# Antibody substitutions against an actinomycete YlxR domain protein

The target, a YlxR domain-containing protein from Actinomycetes: MAGPTRTCVGCRSRVPASDLLRFVAVGSEGDLRLQPDPSRRLPGRGAHLHPDPACFAQAERRRAFGRALRLTGVADTGLLAEHIRAVSVPRGTTDDGAVSAPSMSSKVGRPR

The starting antibody Fv: VH: QVQLVQSGAEVKKPGASVKVSCKVSGYSLSTKGVHWVRQAPGKGLEWMGGFNVFFGETIYAQKFQGRVTMTEDTSTDTAYMELSSLRSEDTAVYYCATPKSPTGFPSDFDPWGRGTLVTVSS VL: QSALTQPPSASGSPGQSVTISCTGTSSDIGRYDFVSWYQQHPGKAPKLMIYEVDERPSGVPDRFSGSKSGNTASLTVSGLQAEDEADYYCSSYDHRIYGTVFGTGTKVTVL

Co-folded model of the target and the binder:
Amino acid sequence: MAGPTRTCVGCRSRVPASDLLRFVAVGSEGDLRLQPDPSRRLPGRGAHLHPDPACFAQAERRRAFGRALRLTGVADTGLLAEHIRAVSVPRGTTDDGAVSAPSMSSKVGRPR
Amino acid sequence: QVQLVQSGAEVKKPGASVKVSCKVSGYSLSTKGVHWVRQAPGKGLEWMGGFNVFFGETIYAQKFQGRVTMTEDTSTDTAYMELSSLRSEDTAVYYCATPKSPTGFPSDFDPWGRGTLVTVSS
Amino acid sequence: QSALTQPPSASGSPGQSVTISCTGTSSDIGRYDFVSWYQQHPGKAPKLMIYEVDERPSGVPDRFSGSKSGNTASLTVSGLQAEDEADYYCSSYDHRIYGTVFGTGTKVTVL
Repeated sequence: MAGPTRTCVGCRSRVPASDLLRFVAVGSEGDLRLQPDPSRRLPGRGAHLHPDPACFAQAERRRAFGRALRLTGVADTGLLAEHIRAVSVPRGTTDDGAVSAPSMSSKVGRPR
Repeated sequence: QVQLVQSGAEVKKPGASVKVSCKVSGYSLSTKGVHWVRQAPGKGLEWMGGFNVFFGETIYAQKFQGRVTMTEDTSTDTAYMELSSLRSEDTAVYYCATPKSPTGFPSDFDPWGRGTLVTVSS
Repeated sequence: QSALTQPPSASGSPGQSVTISCTGTSSDIGRYDFVSWYQQHPGKAPKLMIYEVDERPSGVPDRFSGSKSGNTASLTVSGLQAEDEADYYCSSYDHRIYGTVFGTGTKVTVL
């Protein structure tokens, strides 16, 4: 059962939309901001990004946010970054010592 | 211009700890931190961990989790890597390195320190 | 420990070209443009030669070039010179560990 695919504006991969975070621009010129839309309910032109710090960094460097949303001004990315940080679980705090990435050390050396 | 100056070579016995320093100049350590990479004699490069700017915390490679502590003294712009419970296979050159990217995102290290040889011999 | 796979050695004569492969997965090479290449002469620290797949730092000659396709990145050294004899390592970001993975290394010999 193939769902719709979308392109991550960071890595440019075409993947199932369920793997990506949708976001929209909200506000007016001079006060534009990128609003996360995890439930895909917000109206307007949307764009998509892996909820992944590396994809976020790549999109910022390429100025992909403004281009994907056809913005005429600069938008504040703070809410988007905050959402990604909240849903991303950094590997390892020292407290646990547990394997943080199930594909790296819990398998017989084969990457996932 | 960024420079990384590392502490000198160390000789340790198995079971001891070592603390390697890396003094940074050319940027404030609080903005990007450093990463640590080691290389055993005749072997390849091995990432140990480093400060991840996006999360604002240090991420350790799983292999070293529980044995390594990476700290920073921002008043002196000096980073430290401490490795405990040393074994002979921990004999290596230990490098500190700085991500080239302004966000400090790890993969494009430039510059590197000259390395600190740590020898663990029984 | 997971590493990016490189051939252990490569060689060429002065003036020729050598291409080194670096194979990873969809978690690293296949996902991001955060691919770098390092040159290391004996006794020296690694030197960044290529970052972001195909960008050269200032001072690196244009005979060093990079590319990627799928899960494989490549470094090409054209116009080989004696000083190009060194070990070469690729690296990538791996989102599953929030960190760097290095390649296994390739010793380049200039004949």

The site spans a helix from target Pro53 to Arg62, preceded by Asp52, and a second helix around Ala81 to Arg85, which leads into a loop containing Pro90 and Arg91. Antibody residues are marked HC (heavy chain) or LC (light chain) and numbered sequentially along each chain; unmarked residues belong to the target.

All structures and binding effects described here are predicted by computation, not measured in a laboratory. Each variant is built from and compared with the parent, the best design so far.

## LC Phe34Val

LC Phe34, in CDR-L1, rests against Ala54, Ala57 and Gln58. With valine, predicted binding is far weaker, and no reliable complex emerges. Alanines leave a shallow surface on a helix, and valine is probably too short to cover it as the ring does.

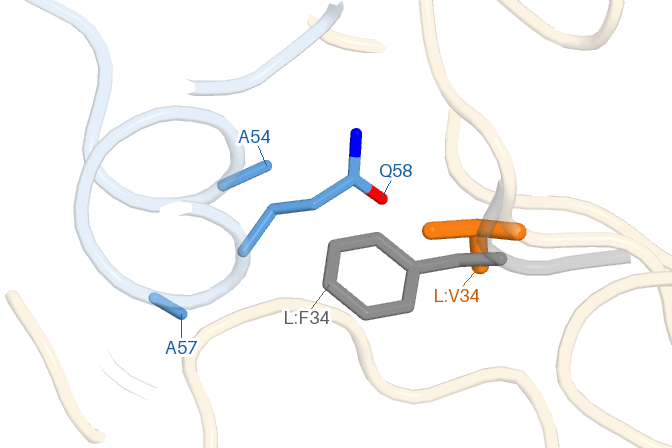
LC Phe34Val on the parent's pose, near Ala54, Ala57 and Gln58, with the old side chain gray, the new one orange and target residues blue. Each close-up shows one of several predicted models, with close polar atoms joined by dashes; some don't hold up in repeat predictions, and the text doesn't count them.

## LC Tyr98Glu

In CDR-L3, LC Tyr98 lies against Val89 and Pro90 and hydrogen bonds to the Val89 backbone. Glutamate improves predicted binding, and this variant becomes the parent. The antibody shifts, with LC Glu98 contacting Pro90 and Arg91 and hydrogen bonding to the Arg91 backbone. An acidic side chain plausibly suits this arginine-bearing loop.

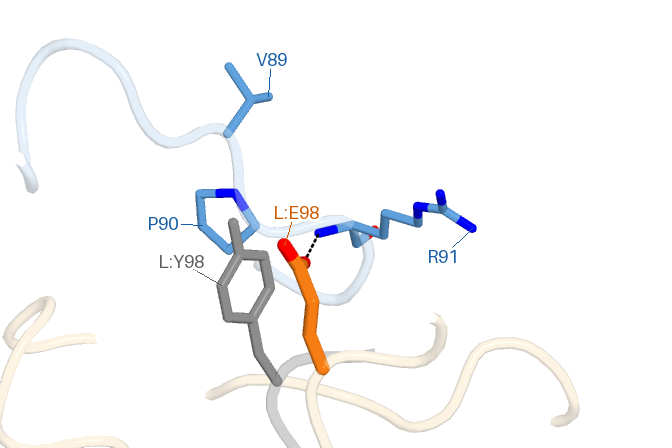
LC Tyr98Glu with Val89, Pro90 and Arg91, the parent overlaid on the variant's pose.

## HC Phe54Tyr and HC Thr103Ser

HC Phe54, in CDR-H2, nestles among Pro53, Phe56, Ala81, Ile84 and Arg85, with a backbone hydrogen bond to Arg85. HC Thr103, in CDR-H3, only grazes Ala57. By the model, the double variant is much less likely to bind.

In a shifted pose, the tyrosine keeps Pro53 and Phe56 and hydrogen bonds to Glu60, but leaves the second helix. The serine makes no lasting contact. The lost packing is a plausible cause, though this variant cannot separate the substitutions.

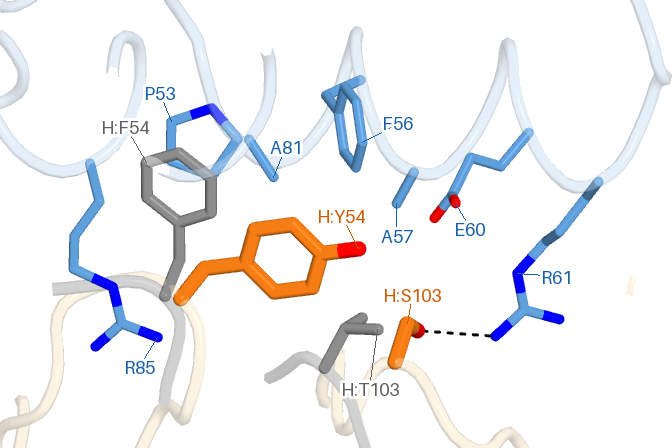
HC Phe54Tyr and HC Thr103Ser with target residues including Pro53, Phe56, Ala57 and Glu60.

## HC Ser101Gly

HC Ser101, in CDR-H3, has no consistent contact with the target. Changing it to glycine is expected to hurt binding. Glycine makes no contact either, but the pose moves: LC Glu52 gains a salt bridge to Arg62, while HC Ile59 loses Pro90. The effect seems indirect, perhaps through loop flexibility.

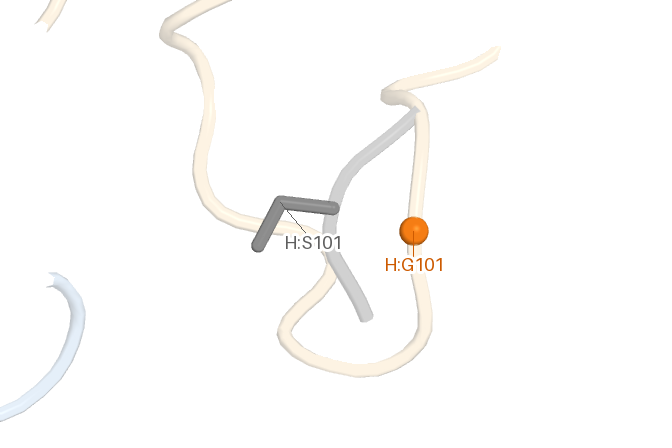
HC Ser101Gly, the parent overlaid on the variant's pose, with no target residue near enough to draw.

## HC Phe55Ile

HC Phe55, in CDR-H2, spreads across Pro53, Arg85, Ser88 and Pro90. Predicted binding is weaker with isoleucine, which reaches only Pro53. As the antibody moves, HC Phe54 loses Ile84, HC Ile59 loses Pro90, and LC Glu98 loses its hydrogen bond to Arg91. Hydrophobicity alone appears insufficient: a broad ring can span residues that a branched chain cannot.

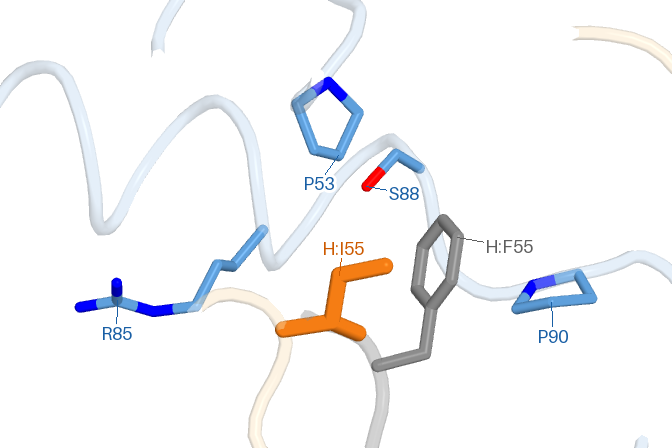
HC Phe55Ile with Pro53, Arg85, Ser88 and Pro90.

## HC Glu57Thr

HC Glu57, also in CDR-H2, sits against Thr93. Threonine is expected to help binding and is carried into the new parent. It only brushes Thr93, and the adjusted pose separates LC Glu98 from Pro90, so the contacts do not explain the gain.

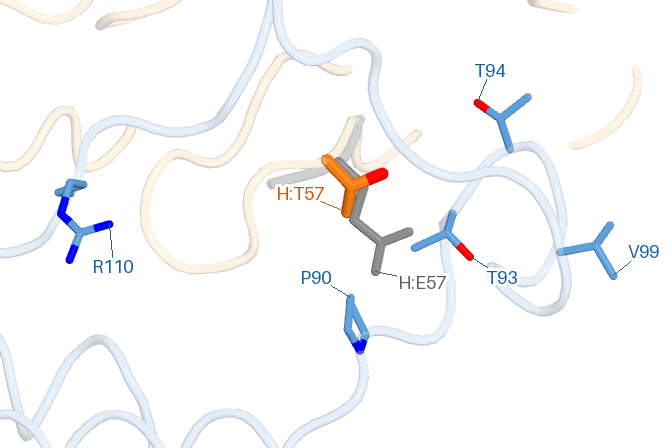
HC Glu57Thr with target residues including Pro90, Thr93 and Thr94.

## LC Glu98Tyr

In the current parent, LC Glu98 forms a salt bridge with Arg91. Restoring tyrosine reduces predicted binding. The ring contacts Pro90 but cannot replace the charge pair. The pose changes too: HC Glu72 meets Pro111, but hydrogen bonds disappear between HC Tyr60 and Gly92, HC Gln65 and Thr93, and LC His95 and Asp52. Glutamate may therefore help position the whole interface.

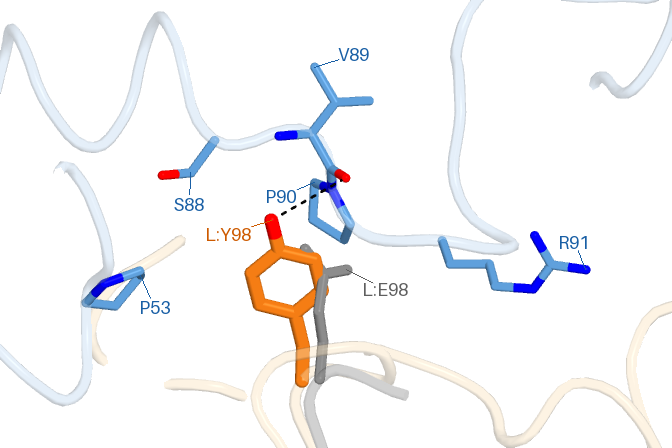
LC Glu98Tyr with target residues including Val89, Pro90 and Arg91, the parent overlaid on the variant's pose.

## HC Phe55Glu

Here glutamate replaces the ring covering Pro53, Arg85, Ser88 and Pro90. Predicted binding drops sharply, and the model finds no dependable pose. Although Arg85 is nearby, a charge is probably a poor exchange for packing against two prolines.

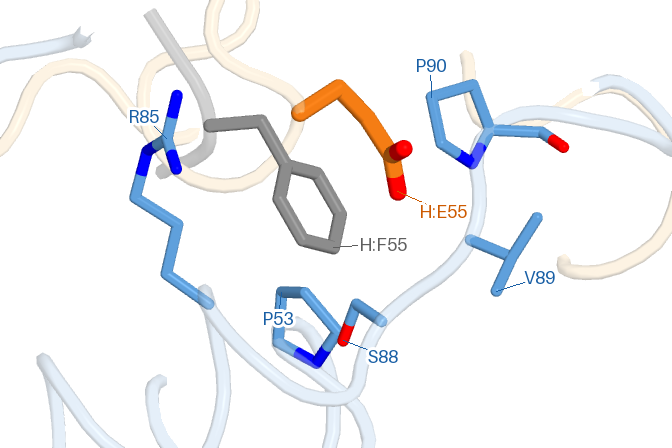
HC Phe55Glu with Pro53, Arg85, Ser88, Val89 and Pro90.

## HC Phe54Tyr

This variant adds just a hydroxyl to HC Phe54, the ring lodged among Pro53, Phe56, Ala81, Ile84 and Arg85. It is less likely to bind, by the model.

Tyrosine again hydrogen bonds to Glu60 and leaves the second helix, now touching Pro53, Phe56 and Ala57. HC Phe55 loses Arg85, and the hydrogen bonds to Gly92 and Thr93 break. The hydroxyl seems to draw the ring out of its largely nonpolar pocket, showing that a new hydrogen bond can cost more than it brings.

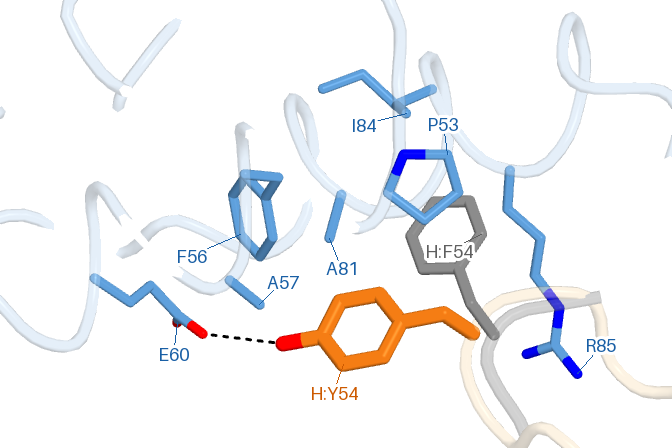
HC Phe54Tyr with target residues including Phe56, Glu60, Ile84 and Arg85.

## HC Phe55Asn and LC Arg96Gly

HC Phe55 covers Pro53, Arg85, Ser88 and Pro90, whereas LC Arg96, in CDR-L3, only skims Arg91. Together the substitutions greatly reduce predicted binding.

Asparagine scarcely reaches Pro53 and Arg85, and glycine has no stable contact. The displaced antibody also loses HC Phe54's packing on Arg85 and the hydrogen bonds to Gly92 and Thr93. Losing the ring fits the other results at HC 55, but the glycine may contribute.

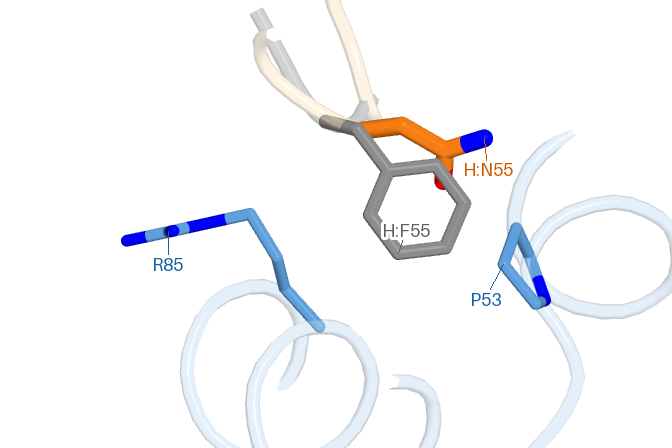
HC Phe55Asn with Pro53 and Arg85, the parent overlaid on the variant's pose.

## LC Tyr93Asp and LC His95Tyr

Within CDR-L3, LC Tyr93 contacts Ala54, and LC His95 lies against Asp52 and hydrogen bonds to it. With both replaced, predicted binding is much weaker, and no trustworthy pose results. Aspartate could bring repulsion near Asp52, and tyrosine may be too bulky to reproduce histidine's bond. Either or both could be responsible.

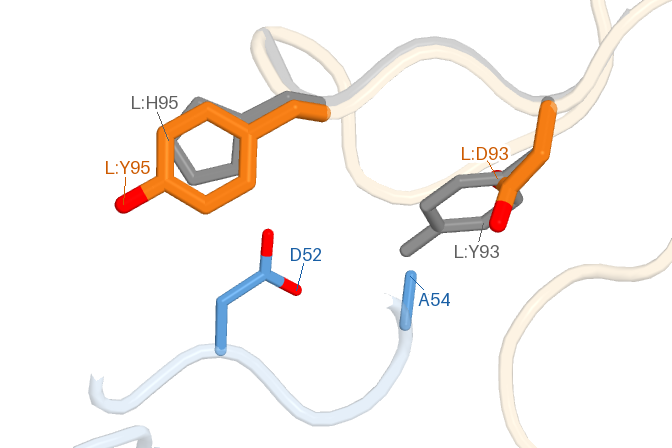
LC Tyr93Asp and LC His95Tyr on the parent's pose, with Asp52 and Ala54.

## HC Ser101Gly and HC Pro106Glu

Neither HC Ser101 nor HC Pro106, both in CDR-H3, regularly touches the target. The double variant is more likely to bind, by the model, and becomes the parent.

Both new residues make faint contact with Arg61. Glutamate may offer some electrostatic attraction, although no salt bridge is seen, and the pair may let the loop relax. Glycine alone was unfavorable in an earlier parent and glutamate is untested alone, so the gain belongs to the pair.

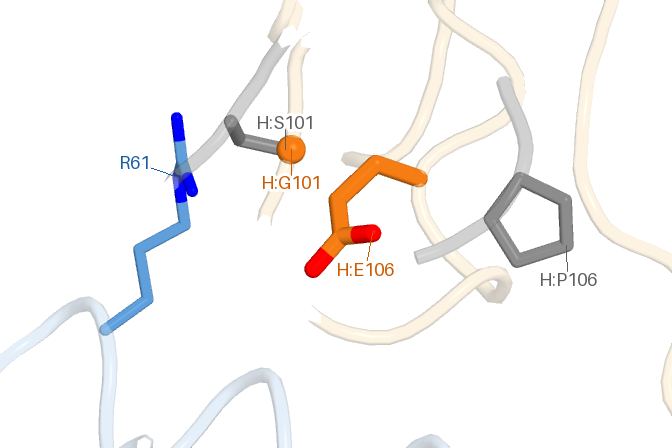
HC Ser101Gly and HC Pro106Glu with Arg61.

## HC Thr57His

HC Thr57 lightly touches Thr93. Histidine weakens predicted binding. It holds no steady contact, and in the altered pose HC Gln65 loses its packing on Gly92 and LC Arg31 loses His50. A rigid ring may fit awkwardly beside the target loop.

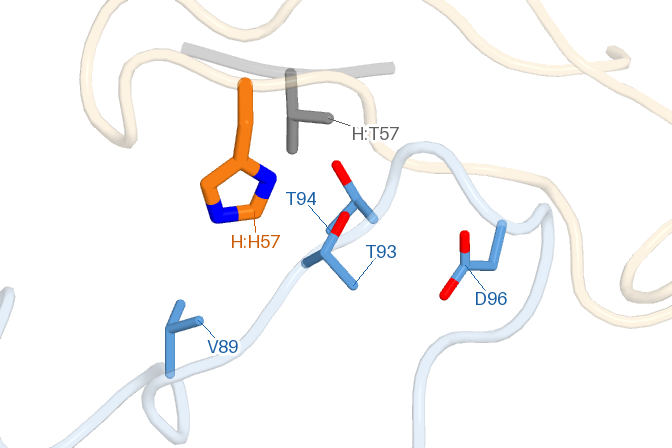
HC Thr57His with Val89, Thr93, Thr94 and Asp96.

## HC Thr57Lys

Lysine now replaces the same threonine at the edge of Thr93. Predicted binding is essentially unchanged, and the parent stays. Lysine just brushes Thr93 and Thr94, so this position seems to tolerate length and positive charge without benefiting from them.

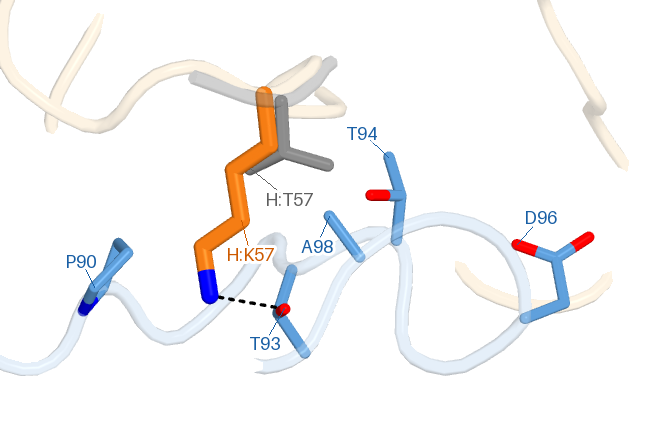
HC Thr57Lys with target residues including Thr93, Thr94 and Asp96.

## What the target wants from a binder

The best design carries LC Tyr98Glu, HC Glu57Thr, HC Ser101Gly and HC Pro106Glu. Its predicted binding is far stronger than that of the starting antibody, and its interface is modelled with confidence.

Its sequence: VH: QVQLVQSGAEVKKPGASVKVSCKVSGYSLSTKGVHWVRQAPGKGLEWMGGFNVFFGTTIYAQKFQGRVTMTEDTSTDTAYMELSSLRSEDTAVYYCATPKGPTGFESDFDPWGRGTLVTVSS VL: QSALTQPPSASGSPGQSVTISCTGTSSDIGRYDFVSWYQQHPGKAPKLMIYEVDERPSGVPDRFSGSKSGNTASLTVSGLQAEDEADYYCSSYDHRIEGTVFGTGTKVTVL

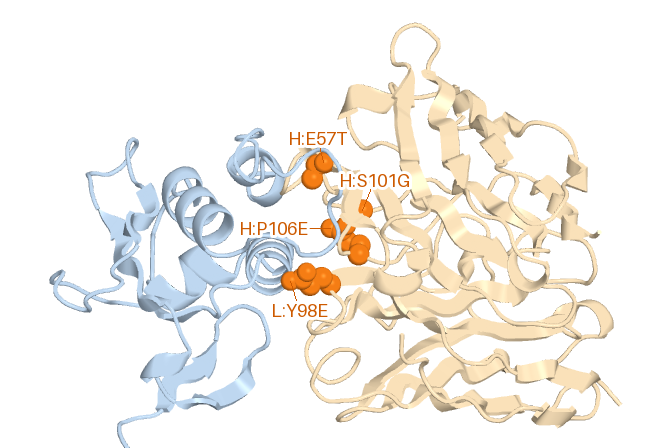
The final complex, with the target pale blue, the antibody pale orange and side chains that differ from the start as orange spheres.

The predictions favor phenylalanine at three positions: HC 54 between the helices, HC 55 across Pro53 and Pro90, and LC 34 over Ala54 and Ala57. Every smaller or more polar replacement tried there is unfavorable, even tyrosine at HC 54. They also argue against replacing LC Tyr93 and LC His95 together.

Around this aromatic core, the modelled interface pairs opposite charges: LC Arg31 with Asp52, LC Asp33 with Arg62, and LC Glu52 with Arg61, though none is tested by substitution. Framework residues HC Tyr60 and HC Gln65 hold the backbone of the target loop at Gly92 and Thr93.

At the edges, the predictions favor glutamate at LC 98 near Arg91, threonine or lysine over glutamate or histidine at HC 57, and HC Gly101 when paired with HC Glu106. The gains come from these peripheral positions, with the phenylalanine core left intact.